# Mutations in a nanobody designed against a bacterial cyclic nucleotide-binding domain

The target is a bacterial protein containing a cyclic nucleotide-binding domain. The site comprises strand and loop residues near its N terminus, with a small contribution from a helix.

Target sequence: MTPSEKIFSLKGILPFNRLRDSELILIAEITKYRSYAPGEKITSAGRILPKLYITIDGELTAEGPENGEKFPVPQVFGVESLLMDHPIIHSLSASEPGGANCLLINKGHFFTIMYECPELVIGFAETINYSPRIFFQILE

Starting nanobody: EVQLVESGGGQVETGGSLRLSCQASGSIADFDAFAWFRQRPGKEREFVATIEDDDDEVTYGSSVKGRFTISRDNAKSTVYLQMNSLKPEDTAVYYCYATNEEDASWGQGTQVTVSS

Co-folded model of the target and the binder:
């Protein structure tokens, strides 16, 4: 996936759609493109997510390890795990039949882009429009 | 041109072992991630295992965890699936899948048959 294609995709995705071109260039440079096949398992339940997952095509699904209950995953996913080290309570997979194409940001780069683009702190908080207990074990 | 070639399939008795190989070439020879999938008779293709380039992260399907081991040899652009304690339920066509920044590809599959 070319840098220009990454920038084009990011312009359609909250919170990246609010960034200037210079900021989008930075983000495109640090993202890795990953094509997940349908049903491909990305991580097991109980793990702390190592990356931010930005779905640009297809869909990710969370599935419970015991009852198999499935939950759709937000387009920008992993913010809470990267910030708070809360483990995911479900396994994470690419949906069937379409799979998922993602841009991935590792943990170190995630903190770097918030330093370089401080508006992303609020923007990432806005992507959490769900109950975190659906996906993450919250420590009290 | 076929860029991923599986080998090592065959017939084995319950409790036996097989080792599958998948060799990558062309644009996918320098892959970032590699996965094994299988398709059991009458079933949809299902995930078996993956190995990521980052941190050598491995993930297994629940039905094979503890019995199967994925490994890689980057010098040969080859990934292996060691299958131990095989069961009749492991009978399937096994496919490799590889991806990098530019490309994603499937192999043609290799048959594994586990007899009672």
């Amino acid at each position: 996936m070319t840098p220009s294609e990454k920038i084009f995709s990011l312009k359609g995705i909250l919170p990246f759609n609010r960034l200037r071109d210079s900021e989008l260039i930075l983000i495109a440079e640090i993202t890795k493109y990953r094509s997940y096949a349908p049903g491909e398992k990305i991580t097991s339940a109980g793990r702390i997510l190592p990356k931010l997952y930005i779905t640009i095509d297809g869909e990710l699904t969370a599935e419970g390890p015991e009852n198999g209950e499935k939950f759709p995953v937000p387009q920008v996913f992993g913010v809470e795990s990267l910030l708070m080290d809360h483990p995911i309570i479900h396994s994470l997979s690419a949906s069937e039949p379409g799979g998922a194409n993602c841009l991935l940001i590792n943990k170190g780069h995630f903190f770097t882009i918030m330093y370089e683009c401080p508006e992303l702190v609020i923007g990432f908080a806005e992507t959490i429009n769900y109950s975190p207990r659906i996906f993450f074990q919250i420590l009290e | 041109e076929v860029q991923l070639v599986e080998s090592g399939g065959g017939q084995v008795e319950t409790g036996g072992s097989l080792r599958l190989s998948c060799q990558a070439s062309g644009s996918i020879a320098d892959f970032d991630a590699f996965a094994w999938f299988r398709q059991r008779p009458g079933k949809e293709r299902e995930f078996v295992a993956t190995i990521e380039d980052d941190d050598d992260e491995v993930t297994y399907g629940s039905s094979v965890k503890g019995r199967f081991t994925i490994s890689r040899d980057n010098a040969k652009s080859t990934v292996y699936l060691q299958m131990n304690s095989l069961k009749p339920e492991d009978t399937a066509v096994y496919y490799c899948y590889a991806t990098n920044e530019e490309d994603a590809s499937w192999g043609q599959g290799t048959q594994v048959t586990v007899s009672s």

All structures and binding effects described here are computed, not measured in the laboratory. Numbering runs sequentially along each chain and follows no antibody scheme. Mutations are always in the binder, and each variant is compared with its parent, the best design up to that point.

## Thr59Ser and Asn100Ile

Thr59 in CDR2 rests against target Lys41, while Asn100 in CDR3 only grazes target Tyr33. Swapping in Ser59 and Ile100 is predicted to leave a far weaker binder. No reliable pose emerges, and the two effects cannot be separated. The starting design remains the parent.

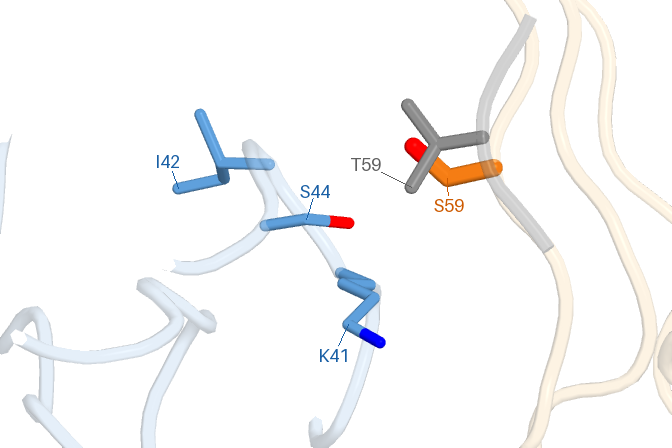
Thr59Ser near target Lys41, Ile42 and Ser44, with the old side chain gray, the new one orange and target residues blue. Each close-up shows one of several predicted models, with close polar atoms joined by dashes; only those that persist from model to model count as bonds in the text.

## Tyr97Val and Glu101Phe

In CDR3, Tyr97 hydrogen-bonds to target Ser35 and touches Ala37. Glu101 forms a salt bridge with target Lys6, lies against Lys32 and Tyr33, and hydrogen-bonds to the Met1 and Tyr33 backbones. The binder with Val97 and Phe101 is expected to bind much less avidly than the parent and is discarded. Its placement is uncertain, plausibly because neither new side chain can form those polar bonds.

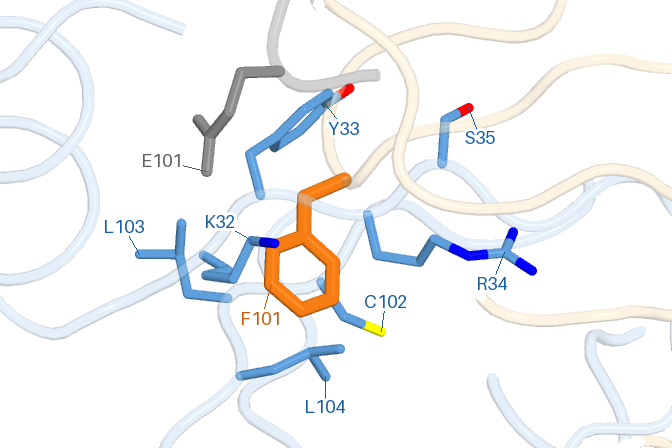
Glu101Phe overlaid on the parent's pose, near target Lys32, Tyr33 and Arg34.

## Thr50Ser and Tyr97Leu

Thr50 in CDR2 brushes target Arg34, Glu40 and Lys41, and Tyr97 bonds to target Ser35. With Ser50 and Leu97, the binder may well bind far less avidly, since the model cannot settle on a pose. Leucine lacks the tyrosine hydroxyl, although either mutation could be responsible. Neither is kept.

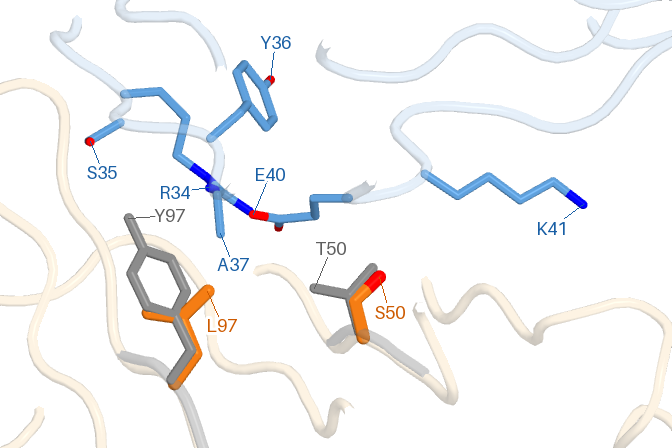
Tyr97Leu and Thr50Ser overlaid on the parent's pose, near target Arg34, Ser35 and Glu40.

## Asp32Gly and Ala33Met

In CDR1, Asp32 pairs with target Lys32, and Ala33 sits against target Arg34. Given Gly32 and Met33, the model expects greatly diminished binding and finds no dependable pose. Glycine forfeits the salt bridge, and methionine may be too bulky. The parent stands.

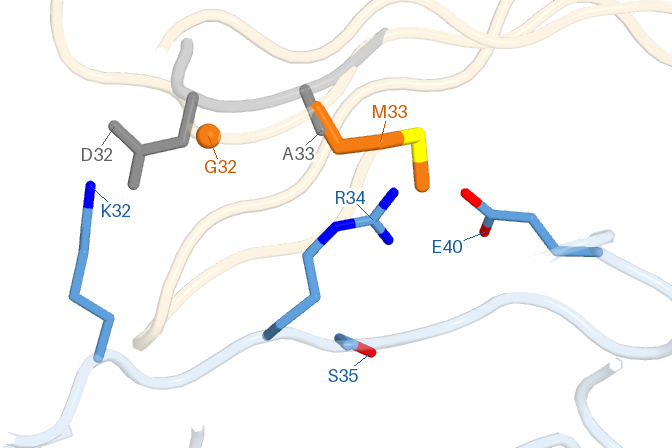
Ala33Met and Asp32Gly overlaid on the parent's pose, near target Lys32 and Arg34.

## Thr50Tyr and Glu52Gln

Thr50 makes only glancing contact, whereas Glu52 in CDR2 forms a salt bridge with target Arg34, close to the like-charged Glu40. The Tyr50/Gln52 variant is predicted to lose much of its affinity and is dropped. It has no well-defined pose, which could reflect crowding by tyrosine, the lost charge, or both.

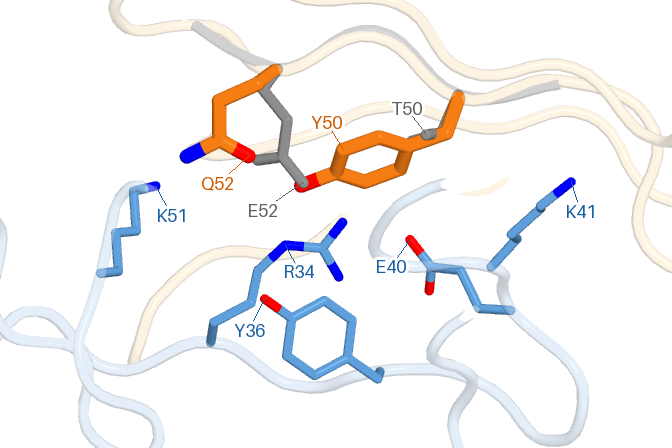
Thr50Tyr and Glu52Gln overlaid on the parent's pose, near target Arg34, Glu40 and Lys41.

## Asp32Ala and Ala35Arg

Asp32 pairs with target Lys32, and Ala35, also in CDR1, lies just within reach of target Glu40. With Ala32 and Arg35 in place, the modelled engagement is far worse than the parent's. No convincing complex forms, perhaps because the salt bridge is gone or the long arginine does not fit. Both are rejected.

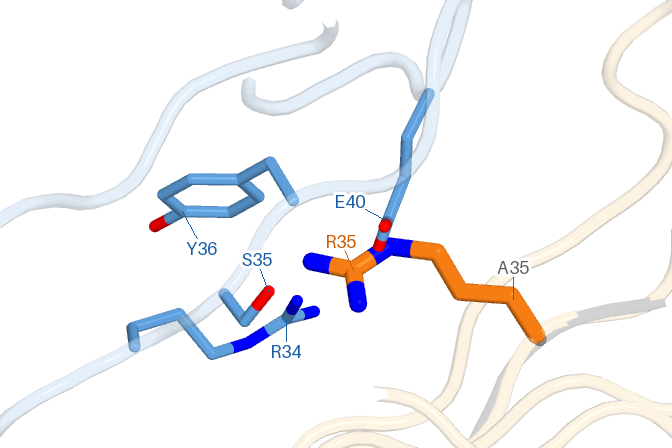
Ala35Arg overlaid on the parent's pose, near target Arg34, Ser35 and Glu40.

## Glu57Tyr

Glu57 in CDR2 forms a salt bridge with target Arg47. Swapping in tyrosine is predicted to give a stronger binder, which becomes the parent. Tyr57 lies against target Thr43 and Arg47 and hydrogen-bonds to Thr43 and the Ser44 backbone. Binder Asp55 takes over the Arg47 salt bridge, and Thr59 gains contact with target Thr43 and a hydrogen bond to the Lys41 backbone, while Tyr97 loses a bond to Ser35. The ring and hydroxyl probably engage this loop more fully than a carboxylate does.

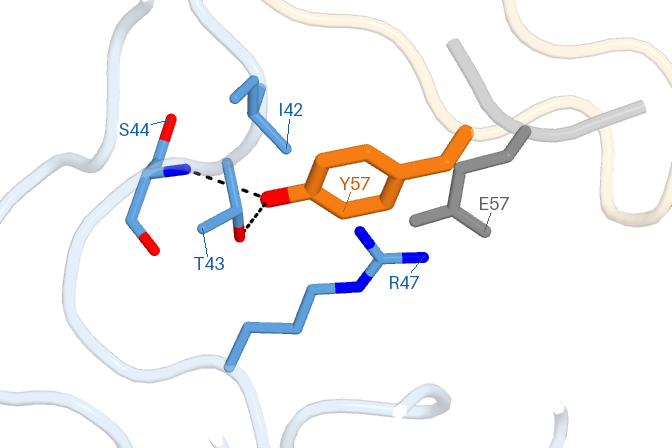
Glu57Tyr near target Thr43, Ser44 and Arg47.

## Thr59Val

Thr59 now touches target Lys41 and Thr43 and bonds to the Lys41 backbone. The binder with Val59 is expected to bind about as avidly as the parent, which is retained. Valine, similar in shape, keeps the packing without the hydrogen bond. The Asp55 salt bridge and some Tyr57 contacts also disappear, but new links from binder Glu52, Val58 and Tyr97 to target Lys51, Arg47 and Ser35, respectively, may compensate.

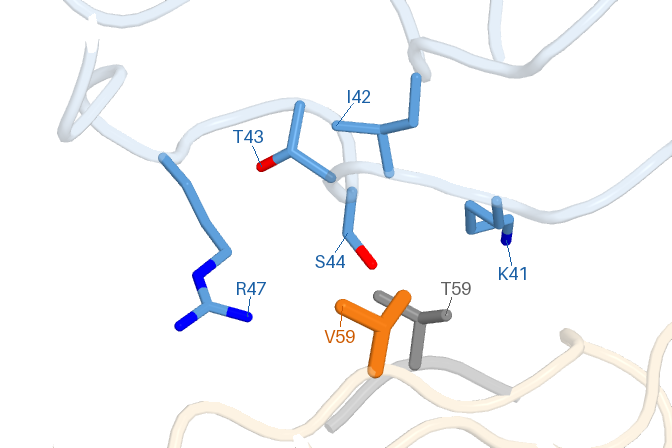
Thr59Val near target Lys41, Thr43 and Arg47.

## Glu101Ile

Glu101 pairs with target Lys6, rests on Lys32 and Tyr33, and bonds to the Tyr33 backbone. With isoleucine here, the binder may well bind much less avidly, according to the model, and the mutation is discarded. Ile101 makes only a backbone hydrogen bond with target Met1, suggesting that the carboxylate anchors this part of CDR3.

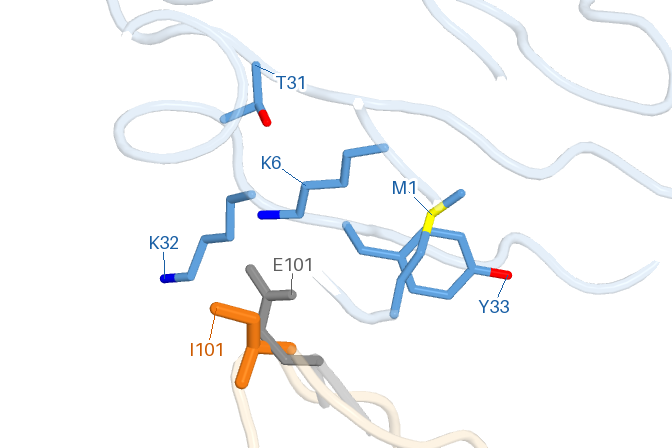
Glu101Ile near target Met1, Lys6, Lys32 and Tyr33.

## Asp56Gly and Tyr57Leu

Asp56 in CDR2 has no lasting target contact, while Tyr57 engages target Thr43, Ser44 and Arg47. Given Gly56 and Leu57, the model expects sharply diminished binding and cannot place the binder reliably. Leucine lacks both ring and hydroxyl, and glycine may loosen the loop. Neither is carried forward.

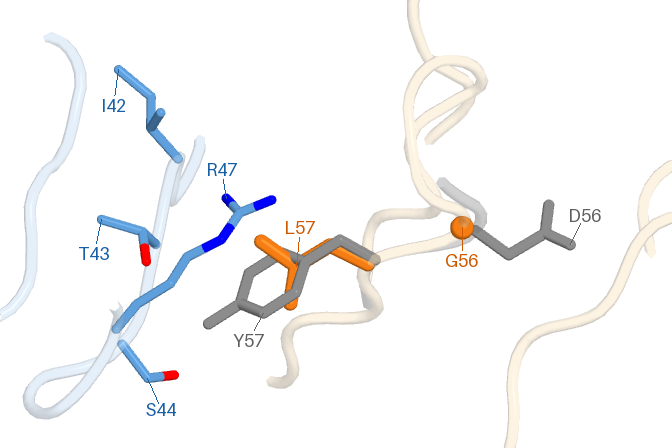
Tyr57Leu and Asp56Gly overlaid on the parent's pose, near target Thr43, Ser44 and Arg47.

## Glu101Tyr

Glu101 links CDR3 to target Lys6, Lys32 and Tyr33. The Tyr101 variant is predicted to lose a great deal of affinity and is set aside. Tyrosine merely skims target Met1 and Tyr33, and framework Tyr60 loses its backbone hydrogen bond to target Lys41. A hydroxyl apparently cannot substitute for the charge.

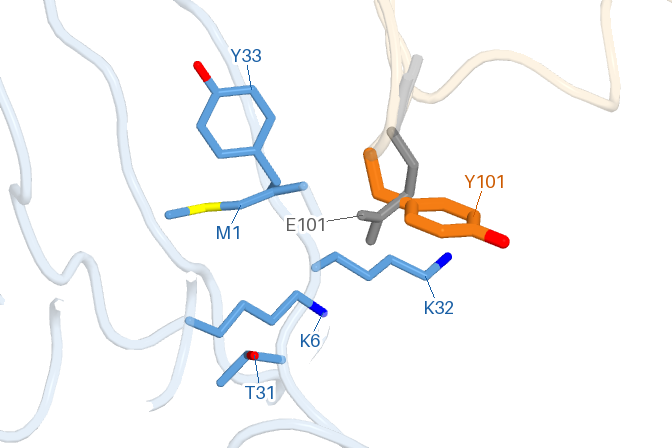
Glu101Tyr near target Met1, Lys6 and Tyr33.

## Glu52Gly and Tyr57Phe

Glu52 pairs with target Arg34, and Tyr57 hydrogen-bonds to target Thr43 and Ser44. With Gly52 and Phe57 in place, the target is engaged far worse in the model, with no trustworthy pose. A carboxylate and a hydroxyl are removed together, so the value of the hydroxyl alone remains unknown. The parent is unchanged.

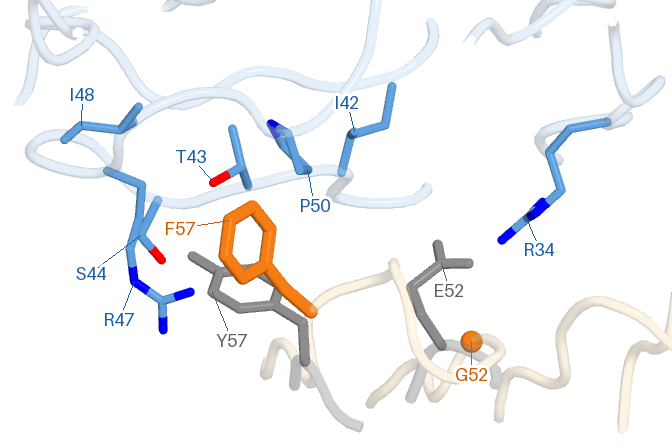
Tyr57Phe and Glu52Gly near target Arg34, Thr43, Ser44 and Arg47.

## Thr50Pro

Thr50 lightly contacts target Glu40 and Lys41. Swapping in proline is predicted to leave a much weaker binder, with no settled pose, and the mutation is rejected. Such faint contacts do not explain the loss. Proline may instead distort the binder's backbone at the base of CDR2.

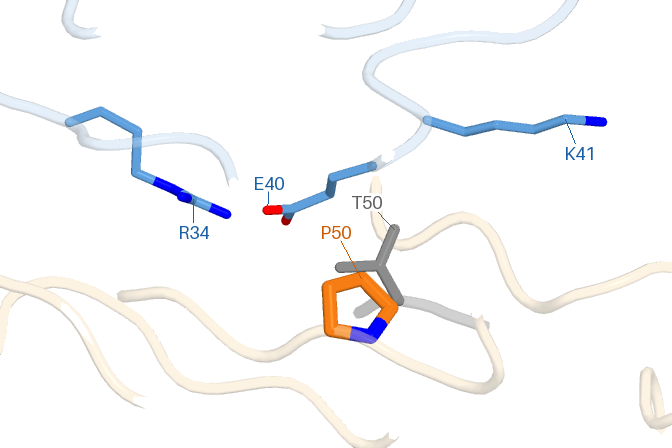
Thr50Pro near target Arg34, Glu40 and Lys41.

## Asp32Val and Tyr57Asp

Asp32 touches and pairs with target Lys32, while Tyr57 lies along target Thr43, Ser44 and Arg47. The binder with Val32 and Asp57 is expected to bind less avidly than the parent and is not kept. Val32 makes no steady contact. Asp57 forms a salt bridge with target Arg47, but Asp55 loses its own, and Thr59 loses its bond to target Lys41. The new ion pair probably cannot offset the losses at both positions.

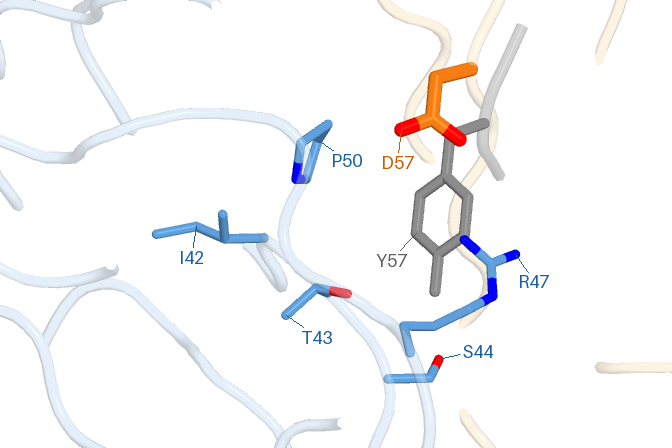
Tyr57Asp near target Thr43, Ser44 and Arg47.

## Tyr57Ile

Tyr57 provides both packing and hydrogen bonds at the target's Thr43–Arg47 loop. With isoleucine, the binder may well bind far less avidly by prediction, so tyrosine stays. Ile57 scarcely reaches target Arg47. The Asp55 salt bridge and Thr59 hydrogen bond vanish, although Val58 and Tyr97 gain bonds to target Arg47 and Ser35. Hydrophobicity alone seems insufficient here.

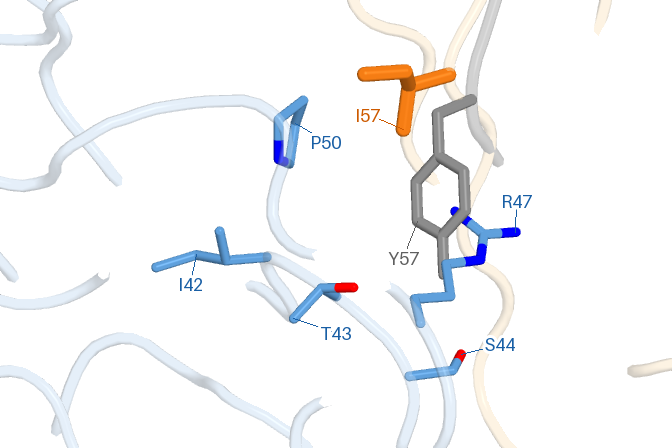
Tyr57Ile near target Thr43, Ser44 and Arg47.

## Glu52Asp

Glu52 reaches target Arg34 while lying near Glu40. Given aspartate, the model expects greatly diminished binding and yields no credible pose, so glutamate is retained. The charge is preserved but the side chain is one methylene shorter, suggesting that reach matters.

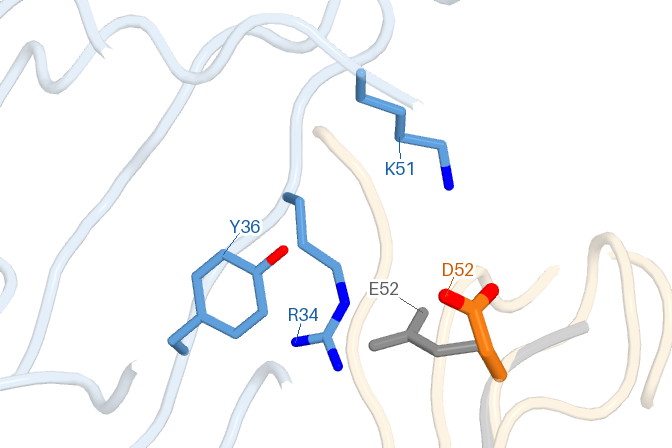
Glu52Asp overlaid on the parent's pose, near target Arg34, Tyr36 and Lys51.

## Glu101Met

Glu101 makes polar bonds to target Lys6 and the Tyr33 backbone, alongside Lys32. The Met101 variant is predicted to lose affinity heavily and is dropped. Methionine keeps only the contact with target Lys32, though Tyr97 regains its bond to target Ser35. As with isoleucine and tyrosine, the missing carboxylate is the likely cause.

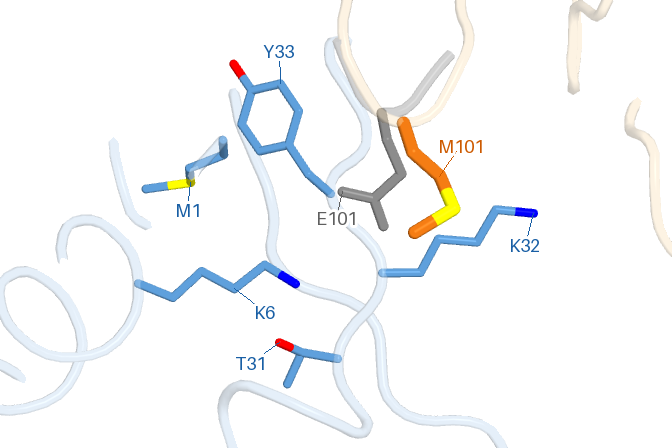
Glu101Met near target Lys6, Lys32 and Tyr33.

## Phe34Tyr and Asp53Ala

Neither Phe34 in CDR1 nor Asp53 in CDR2 contacts the target consistently. With Tyr34 and Ala53 in place, the target is predicted to be engaged better than by the parent, and both are kept. Neither new residue makes steady contact, so the contacts at these positions do not explain the gain. An indirect effect on loop shape is possible, and it cannot be assigned to either mutation.

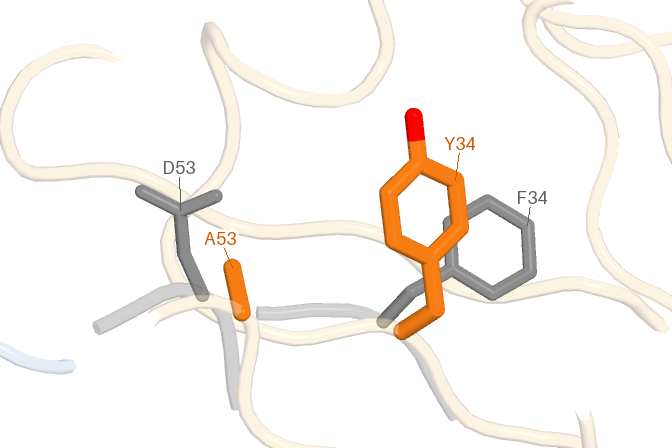
Phe34Tyr and Asp53Ala, with no target residue close enough to be drawn.

## The resulting design

The best design carries Phe34Tyr, Asp53Ala and Glu57Tyr. It is predicted to bind far better than the starting nanobody, with a confidently modelled interface.

Final sequence: EVQLVESGGGQVETGGSLRLSCQASGSIADFDAYAWFRQRPGKEREFVATIEADDDYVTYGSSVKGRFTISRDNAKSTVYLQMNSLKPEDTAVYYCYATNEEDASWGQGTQVTVSS

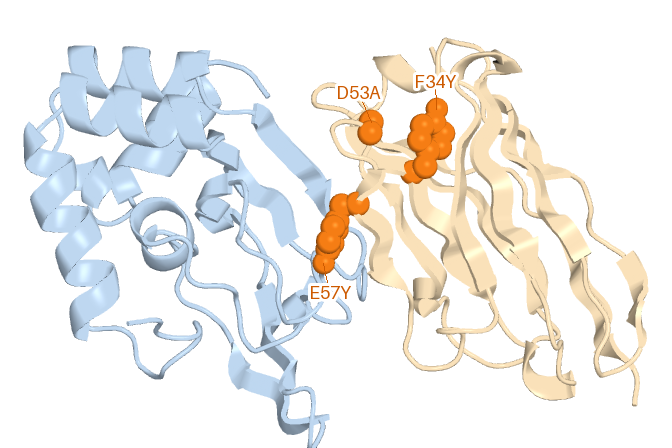
The final complex, with the target pale blue, the binder pale orange and side chains that differ from the start as orange spheres.

## What the target wants from a binder

The predictions favor acidic side chains facing the target's basic residues. In the final design, binder Asp32 pairs with target Lys32, Glu52 with Arg34, Asp54 with Lys51, Asp55 with Arg47, and Glu101 with Lys6. Single mutations support glutamate specifically at 52 and 101, whereas Asp32 is only ever changed in combination.

At binder position 57, the predictions favor tyrosine, which both packs and hydrogen-bonds along target Thr43, Ser44 and Arg47. Position 59 accepts threonine or valine. Framework Phe37 and Phe47 cover the target loop from Ala37 to Lys41, Tyr60 bonds to Lys41 through its backbone, and Thr99 rests on Arg34, although none of these is tested by mutation.

The models argue against hydrophobic or aromatic replacements for Glu101, a shorter acid at 52, isoleucine at 57 and proline at 50. Positions without direct contact still merit attention, as the paired changes at 34 and 53 suggest.